The target is a bacterial MaoC-like domain-containing protein.

Target sequence: MSEQIYWDDVEEGQEFNLIEPMDSQRLVIWAAASGDFYQIHYDDNYAKDNKLPDIIVHGALKGMLVGRLLDEWKGEGGSIKNWGVSYRGMDPARQDLTVWAKITKKYQEDGESLVDLDVGVAQPDGTQTTPGTATLSLPQR

Starting binder sequence: GVEEFIIRLAKAFTVLMLEIEENGELEVRIGDKVVVLKKSMPTEIKLVYIADYFLYLLENGQADKIEKLVDKYEEMEKQQ

The two are predicted to dock like this:
């Protein structure tokens, strides 16, 4: 992801992703970043007592990982116009989540070169828990 | 315990966010990747990058760098 992506070079249907390991240390760090100290996110015994399969990834972290995927992909020449996700389910930790995006529309508006995207977070078995959308501006060659 | 560790991490987050605010940007090295965190970036994105930086430090035996940030925070508290 070191080269600038240009609007001229992307296509509708184009996909990109990152694999995000969700271990307990990451969730502890995110509790500190967010101030969300609900124990299901970092306390193994608490999650077990609440009959969860593991500690649970913060919903907000998943949304922010989508933002980070977009930020890295667009490069310094691009801009995030907006992004947002819906939280449709819980993701147990201690698995690799796929943070993904797919270009759905390529267009120009008000002097900007834009793409709309579907985005989301998927479990290793393909379960989609965090669907969303985004719009990016990209530079022209 | 873990709650005490979370509080220390929160202090370290605060110091780096203040450095971005004061200096306009902050460069962090995460392995071979260098990320420049600009004041203009969304707060959420800056926090995710800093979280990745802290995770890297912890995984690579560099927790002392986090503790230096905590020390800086605590020194700032004394200067009030």
């Amino acid at each position: 992801m070191s080269e600038q992506i240009y609007w001229d070079d992307v296509e509708e249907g184009q996909e990109f992703n990152l694999i995000e390991p969700m271990d307990s240390q990451r969730l502890v760090i995110w509790a500190a970043a967010s101030g969300d100290f609900y124990q299901i996110h970092y306390d193994d015994n608490y999650a077990k007592d609440n009959k969860l399969p593991d500690i649970i990834v913060h919903g907000a972290l998943k949304g922010m990982l989508v933002g980070r995927l977009l930020d890295e992909w667009k490069g310094e020449g691009g801009s995030i116009k907006n992004w947002g996700v819906s939280y449709r389910g819980m993701d147990p930790a201690r698995q690799d989540l796929t943070v993904w995006a797919k270009i759905t529309k390529k267009y120009q508006e008000d002097g900007e070169s834009l793409v709309d995207l579907d985005v989301g977070v998927a479990q290793p078995d393909g379960t989609q828990t965090t669907p969303g959308t985004a719009t990016l501006s990209l530079p022209q060659r | 315990g873990v709650e005490e560790f979370i509080i220390r991490l929160a202090k370290a987050f605060t110091v780096l966010m203040l450095e971005i605010e004061e200096n306009g940007e902050l460069e962090v090295r995460i392995g071979d990747k260098v990320v420049v965190l600009k004041k203009s970036m969304p707060t959420e994105i800056k926090l995710v990058y800093i979280a990745d930086y802290f995770l890297y430090l912890l995984e690579n035996g560099q927790a002392d760098k986090i503790e230096k940030l905590v020390d800086k925070y605590e020194e700032m508290e004394k200067q009030q």

All structures here, and all verdicts on whether a mutation strengthens, weakens or preserves binding, are computed rather than measured.

## Mutant 1

Problem: The starting binder is the first incumbent, the design to beat. Evaluate the effect on affinity of mutating its Phe54 to Pro.

Solution: Predicted affinity falls sharply. Phe54, in the binder's second helix, rests against target Ile29. Proline hardly reaches that residue, and binder Leu58 loses it too. Lacking a backbone NH, proline probably also disturbs the helix.

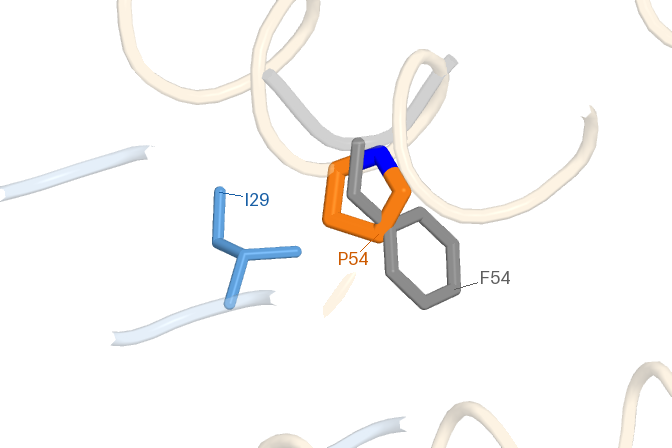
Phe54 to Pro beside target Ile29, with the old side chain gray, the new one orange and target residues blue. Dashes in these pictures mark polar contacts in a single prediction; the text counts only contacts that most of the models share.

## Mutant 2

Problem: For binding, is Leu55 to Lys an upgrade or a downgrade?

Solution: A predicted upgrade, and the new incumbent. Like leucine, this second-helix lysine lies against target Gln25, Arg26 and Ile29. Its charged tip adds a salt bridge to target Asp23, the likely source of the gain.

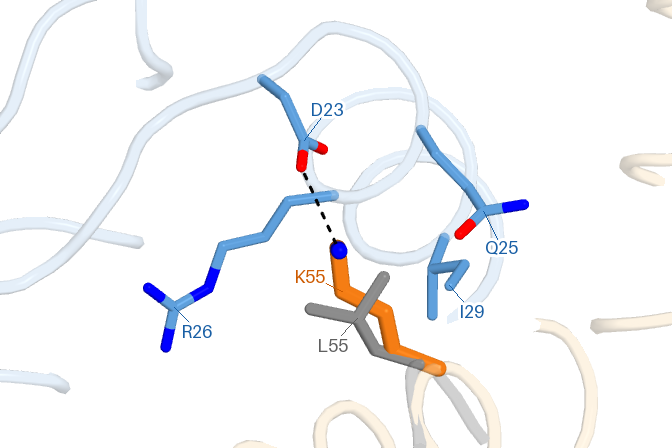
Leu55 to Lys with target Asp23, Gln25, Arg26 and Ile29.

## Mutant 3

Problem: Is there any binding benefit from Lys33 to Arg?

Solution: No benefit or harm is predicted, so Lys33 stays. Either side chain reaches from the binder's second strand to pair with target Glu72, suggesting that both positive groups serve equally well.

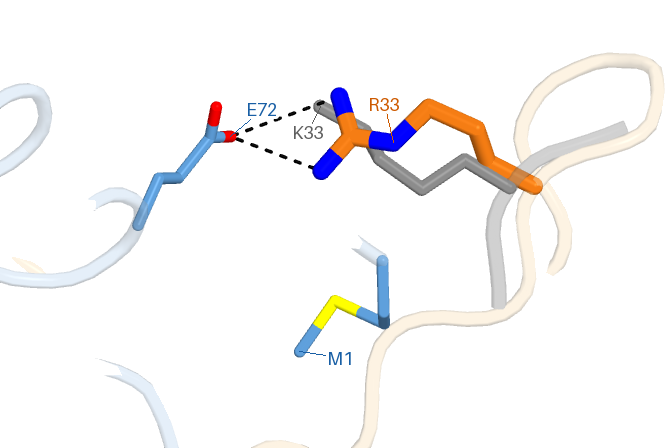
Lys33 to Arg with target Met1 and Glu72.

## Mutant 4

Problem: How does Tyr49 to Lys affect affinity?

Solution: Computed affinity decreases. Tyr49, on the second helix, lies against target Arg68 and Glu72 and hydrogen-bonds to Asp71 and Glu72. Lysine forms salt bridges with both acids, but these apparently cannot replace the ring's packing.

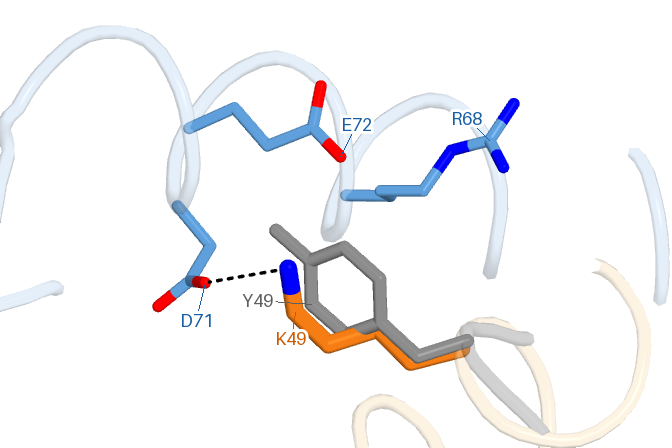
Tyr49 to Lys with target Arg68, Asp71 and Glu72.

## Mutant 5

Problem: Is Lys33 to Tyr with Lys55 to Leu an upgrade or a downgrade?

Solution: A predicted downgrade. Both new side chains touch the target, but the salt bridges to its Glu72 and Asp23 disappear. Position 55 reverts to the residue that ranked lower before, so the tyrosine need not be to blame.

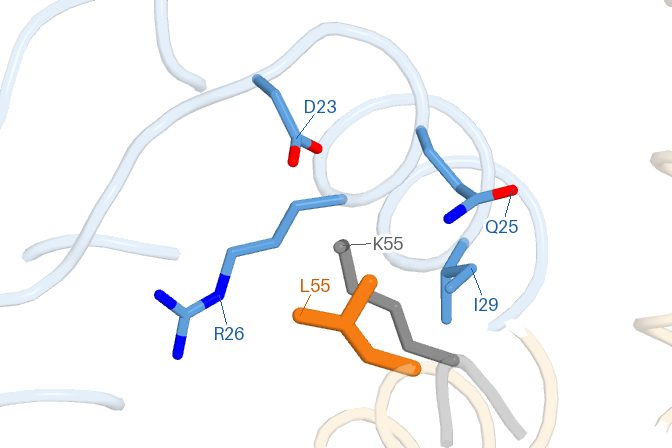
Lys55 to Leu with target Asp23, Gln25, Arg26 and Ile29.

## Mutant 6

Problem: Does binding benefit from Ile45 to Glu?

Solution: No benefit is expected, and no harm. Ile45, on the second helix, contacts target Gly67, Asp71 and Trp83. Glutamate gives up that packing and puts a like charge near Asp71, so the contacts do not readily explain the tie. Ile45 stays.

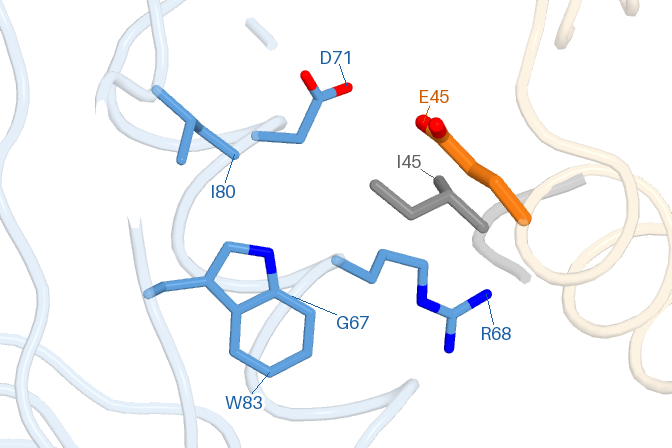
Ile45 to Glu with target Gly67, Asp71 and Trp83.

## Mutant 7

Problem: What does Val48 to Asp do to affinity?

Solution: Modelled affinity drops steeply. Val48, on the second helix, nestles against target Trp30, Met64 and Arg68. Aspartate trades this for salt bridges to target Arg26 and Arg68, while binder Leu47 loses its contact with target Trp30. Placing a charge in this largely nonpolar patch probably costs more than the bridges repay.

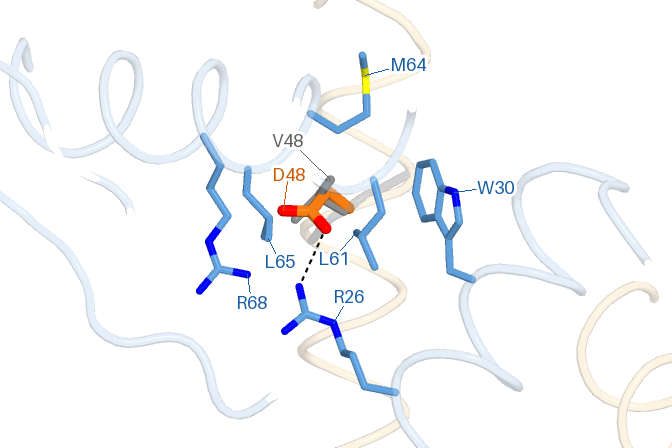
Val48 to Asp with target Arg26, Trp30, Met64 and Arg68.

## Mutant 8

Problem: Is Phe13 to Met a step up or down for binding?

Solution: Neither; the prediction is a sideways move, and Phe13 stays. At this first-helix position, methionine loses target Ile29 but still covers Ala32 and Ala33, which may be enough nonpolar contact.

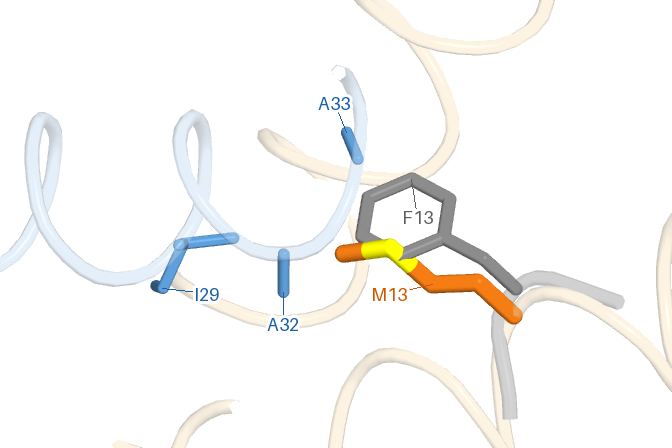
Phe13 to Met with target Ile29, Ala32 and Ala33.

## Mutant 9

Problem: Is there any binding benefit from Leu9 to Tyr with Tyr49 to Lys?

Solution: None; the pair is a large predicted liability. Leu9, on the first helix, sits against target Ile29 and Ala32, whereas tyrosine only grazes Ala32. Lys49 again exchanges packing for salt bridges. That mutation alone costs less, suggesting that the bulky Tyr9 adds to the damage.

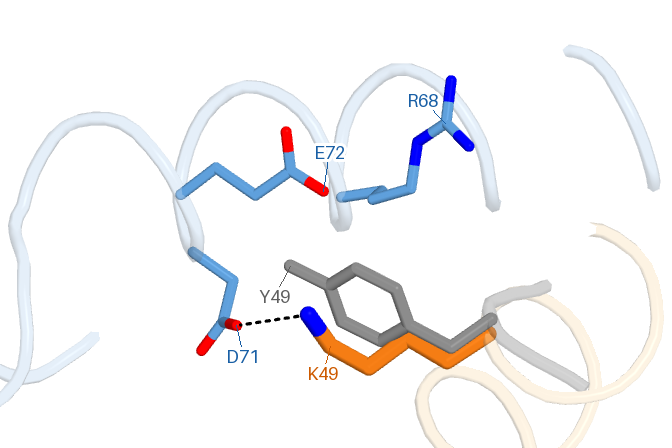
Tyr49 to Lys with target Arg68, Asp71 and Glu72.

## Mutant 10

Problem: What effect does Leu47 to Asp have on affinity?

Solution: Predicted affinity decreases greatly. Both residues touch target Trp30 from the second helix, so the contacts alone do not explain it. A carboxylate probably sheds water at a high price beside that aromatic ring.

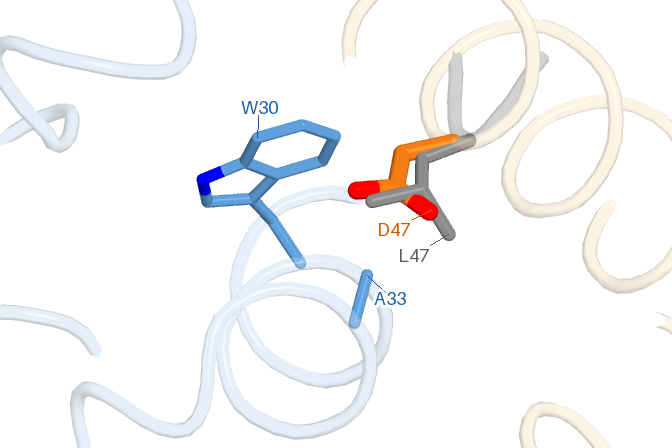
Leu47 to Asp with target Trp30 and Ala33.

## Mutant 11

Problem: For binding, is Lys55 to Ile an upgrade or a downgrade?

Solution: A computed downgrade. Isoleucine still meets target Arg26 and Ile29 but loses Gln25 and the Asp23 salt bridge. Nonpolar contact seems to be only part of this position's job.

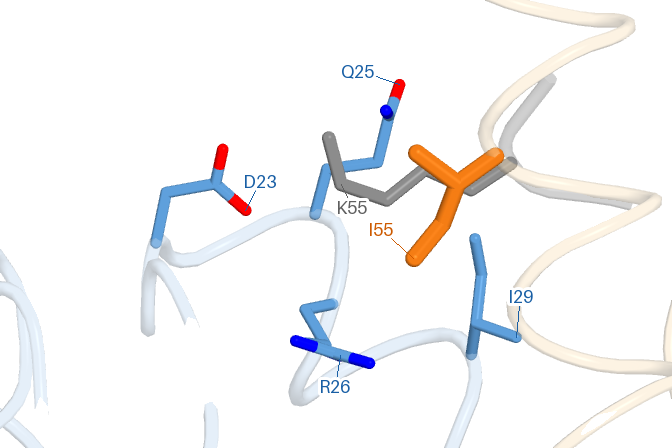
Lys55 to Ile with target Asp23, Gln25, Arg26 and Ile29.

## Mutant 12

Problem: Does binding benefit from Ile6 to Met with Glu59 to Asn?

Solution: Yes, a benefit is predicted, and both mutations join Lys55 in the incumbent. On the first helix, Met6 keeps isoleucine's contacts with target Val28, Ala31, Phe37 and Tyr42, though not Ala32. On the second, Asn59 removes a negative charge near target Asp23 and hydrogen-bonds to Gln25, as binder Lys55 now does too. Reduced repulsion may help, but neither mutation is tested alone.

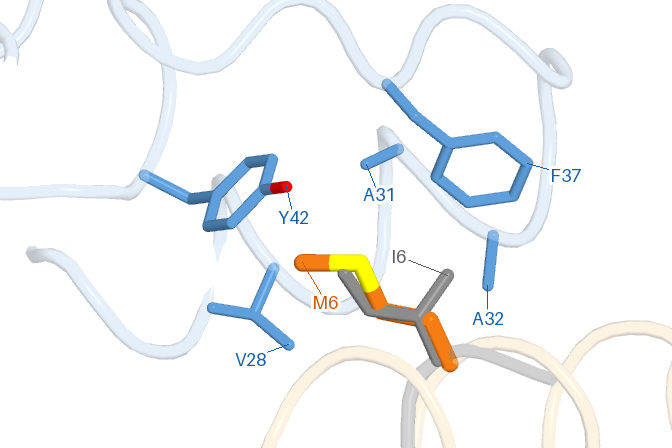
Ile6 to Met with target Val28, Ala31, Ala32, Phe37 and Tyr42.

## Mutant 13

Problem: How does Lys55 to Leu affect this incumbent's affinity?

Solution: Modelled affinity decreases. Leucine preserves the packing but can neither pair with target Asp23 nor hydrogen-bond to Gln25, which points to those polar contacts as lysine's advantage.

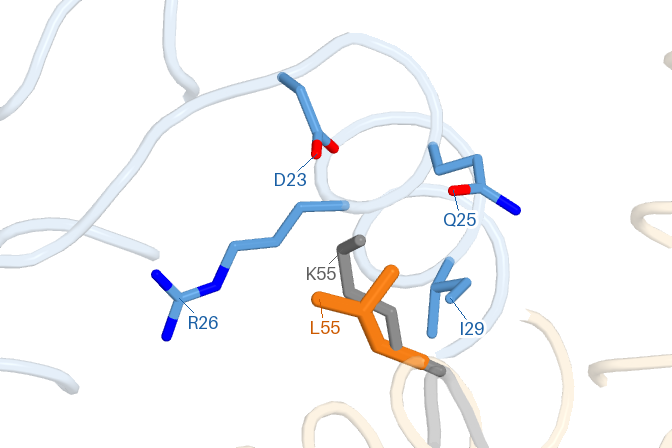
Lys55 to Leu with target Asp23, Gln25, Arg26 and Ile29.

## Mutant 14

Problem: Is Phe13 to Val with Lys55 to Arg an upgrade or a downgrade?

Solution: A predicted downgrade. The small valine keeps target Ala33 but loses Ile29 and Ala32. Arginine retains the bridge to target Asp23, yet loses Gln25 and brings its charge close to Arg26. Either mutation, or both, could be responsible.

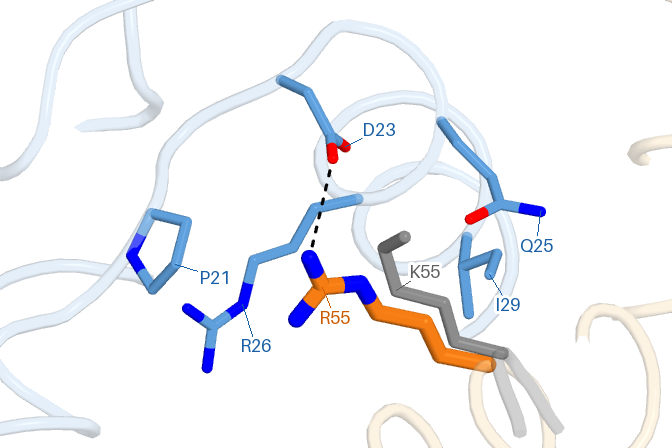
Lys55 to Arg with target Asp23, Gln25, Arg26 and Ile29.

## Mutant 15

Problem: Is there any binding benefit from Ala51 to Ser?

Solution: Neither benefit nor harm is computed, so Ala51 stays. This second-helix alanine just brushes target Ile29. Serine also skims target Trp30 and Ala33, apparently too lightly to matter.

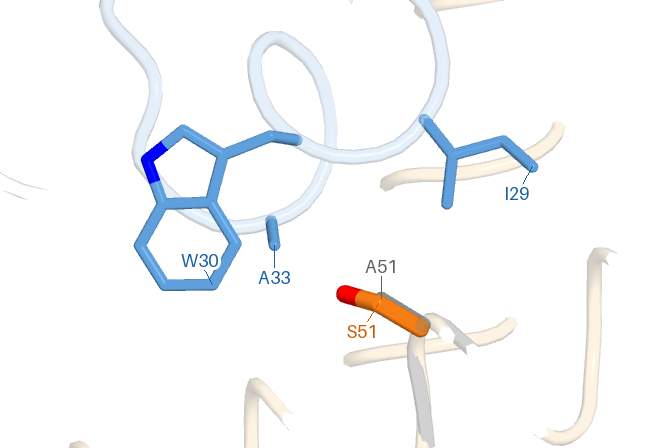
Ala51 to Ser with target Ile29, Trp30 and Ala33.

## Mutant 16

Problem: What does Glu44 to Gln do to affinity?

Solution: It has no discernible effect on predicted affinity, and the incumbent stands. Both side chains lean on target Met64 from the second helix, so the charge here seems unimportant.

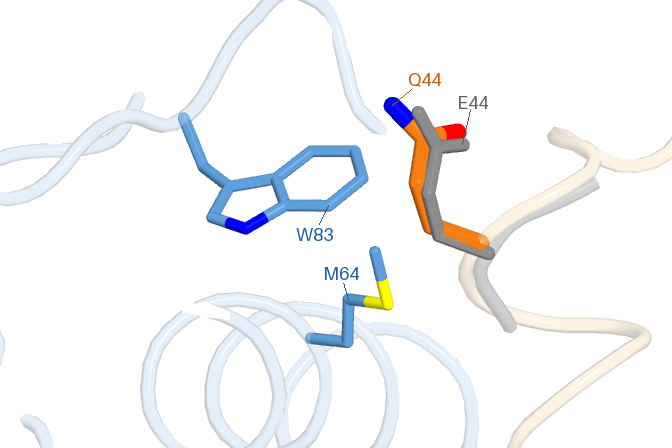
Glu44 to Gln with target Met64 and Trp83.

## Mutant 17

Problem: Is Lys33 to Tyr with Asp52 to Glu a step up or down for binding?

Solution: A large predicted step down. Tyr33 forfeits the salt bridge to target Glu72. Glu52, on the second helix, keeps aspartate's bridges to target Arg26 and Arg68, but its longer chain approaches the like-charged target Glu20. The milder loss in mutant 5, which also carries Tyr33, casts suspicion on Glu52 without isolating it.

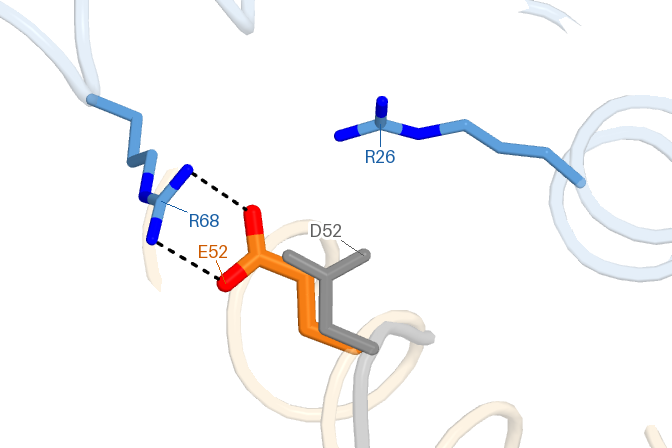
Asp52 to Glu with target Arg26 and Arg68.

## Mutant 18

Problem: Does binding benefit from Glu44 to Gly?

Solution: Yes, a predicted benefit, and Gly44 enters the incumbent. Glutamate rests on target Met64, whereas glycine scarcely touches Met64 or Trp30, so the contacts do not explain the gain. Since glutamine makes no difference, reduced bulk or altered backbone freedom is a likelier cause than lost charge.

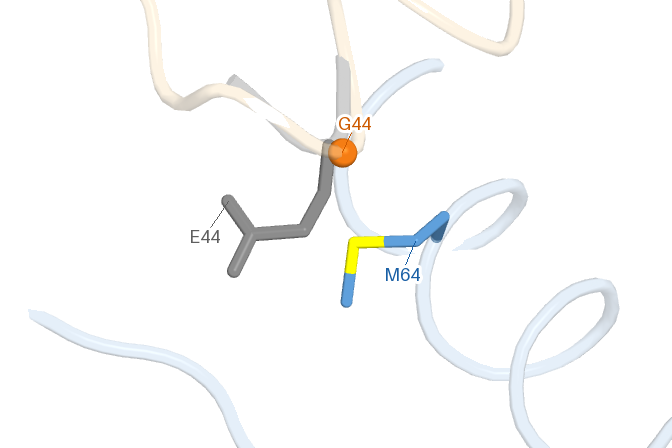
Glu44 to Gly with target Met64.

## Mutant 19

Problem: How does Arg8 to Lys with Ala51 to Ser affect affinity?

Solution: Computed affinity is about the same, and neither mutation is kept. Position 8, on the first helix, makes no lasting target contact with either side chain, and Ser51 again only grazes target Ile29, Trp30 and Ala33.

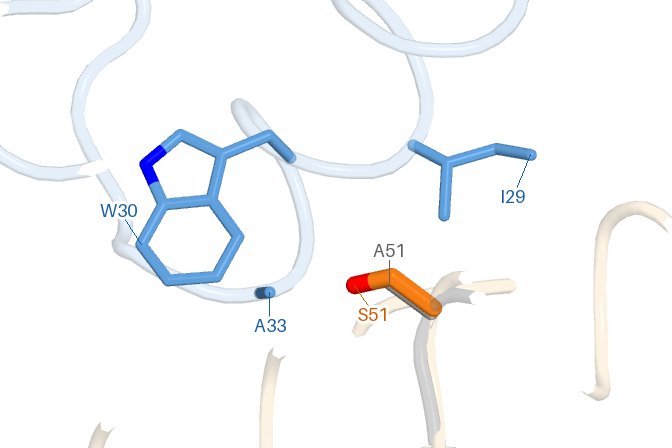
Ala51 to Ser with target Ile29, Trp30 and Ala33.

## What the predictions favor

The best design is mutant 18, which carries Ile6 to Met, Glu44 to Gly, Leu55 to Lys and Glu59 to Asn. It ranks far above the start, and its interface is predicted with confidence.

Final binder sequence: GVEEFMIRLAKAFTVLMLEIEENGELEVRIGDKVVVLKKSMPTGIKLVYIADYFKYLLNNGQADKIEKLVDKYEEMEKQQ

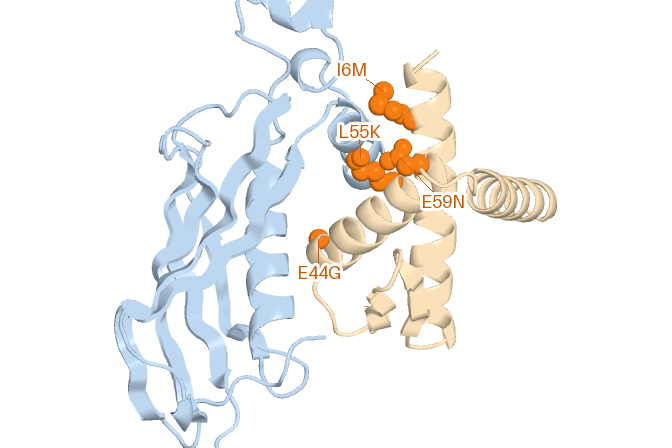
The final complex, with the target pale blue, the binder pale orange and side chains that differ from the start as orange spheres.

On the binder's first helix, the predictions favor nonpolar side chains over the target surface around Val28, Ile29, Ala32 and Ala33: methionine at 6 (tested only alongside Asn59), leucine at 9, and phenylalanine or methionine at 13. On the second helix, they favor hydrophobic Leu47 and Val48 against target Trp30, the ring of Tyr49 against target Arg68 and Glu72, and glycine at 44.

Matched polar groups surround this core. Binder Asp52 pairs with target Arg26 and Arg68, binder Lys55 combines packing with a bridge to target Asp23, and neutral Asn59 hydrogen-bonds to target Gln25. Lysine or arginine serves at binder position 33, while positions 8, 45 and 51 tolerate the changes tried.

The predictions argue against proline at 54, aspartate at 47 or 48, and purely nonpolar residues at 55. Against this target, a new salt bridge appears to help when packing survives, as at 55, and not when it replaces packing, as at 48 and 49.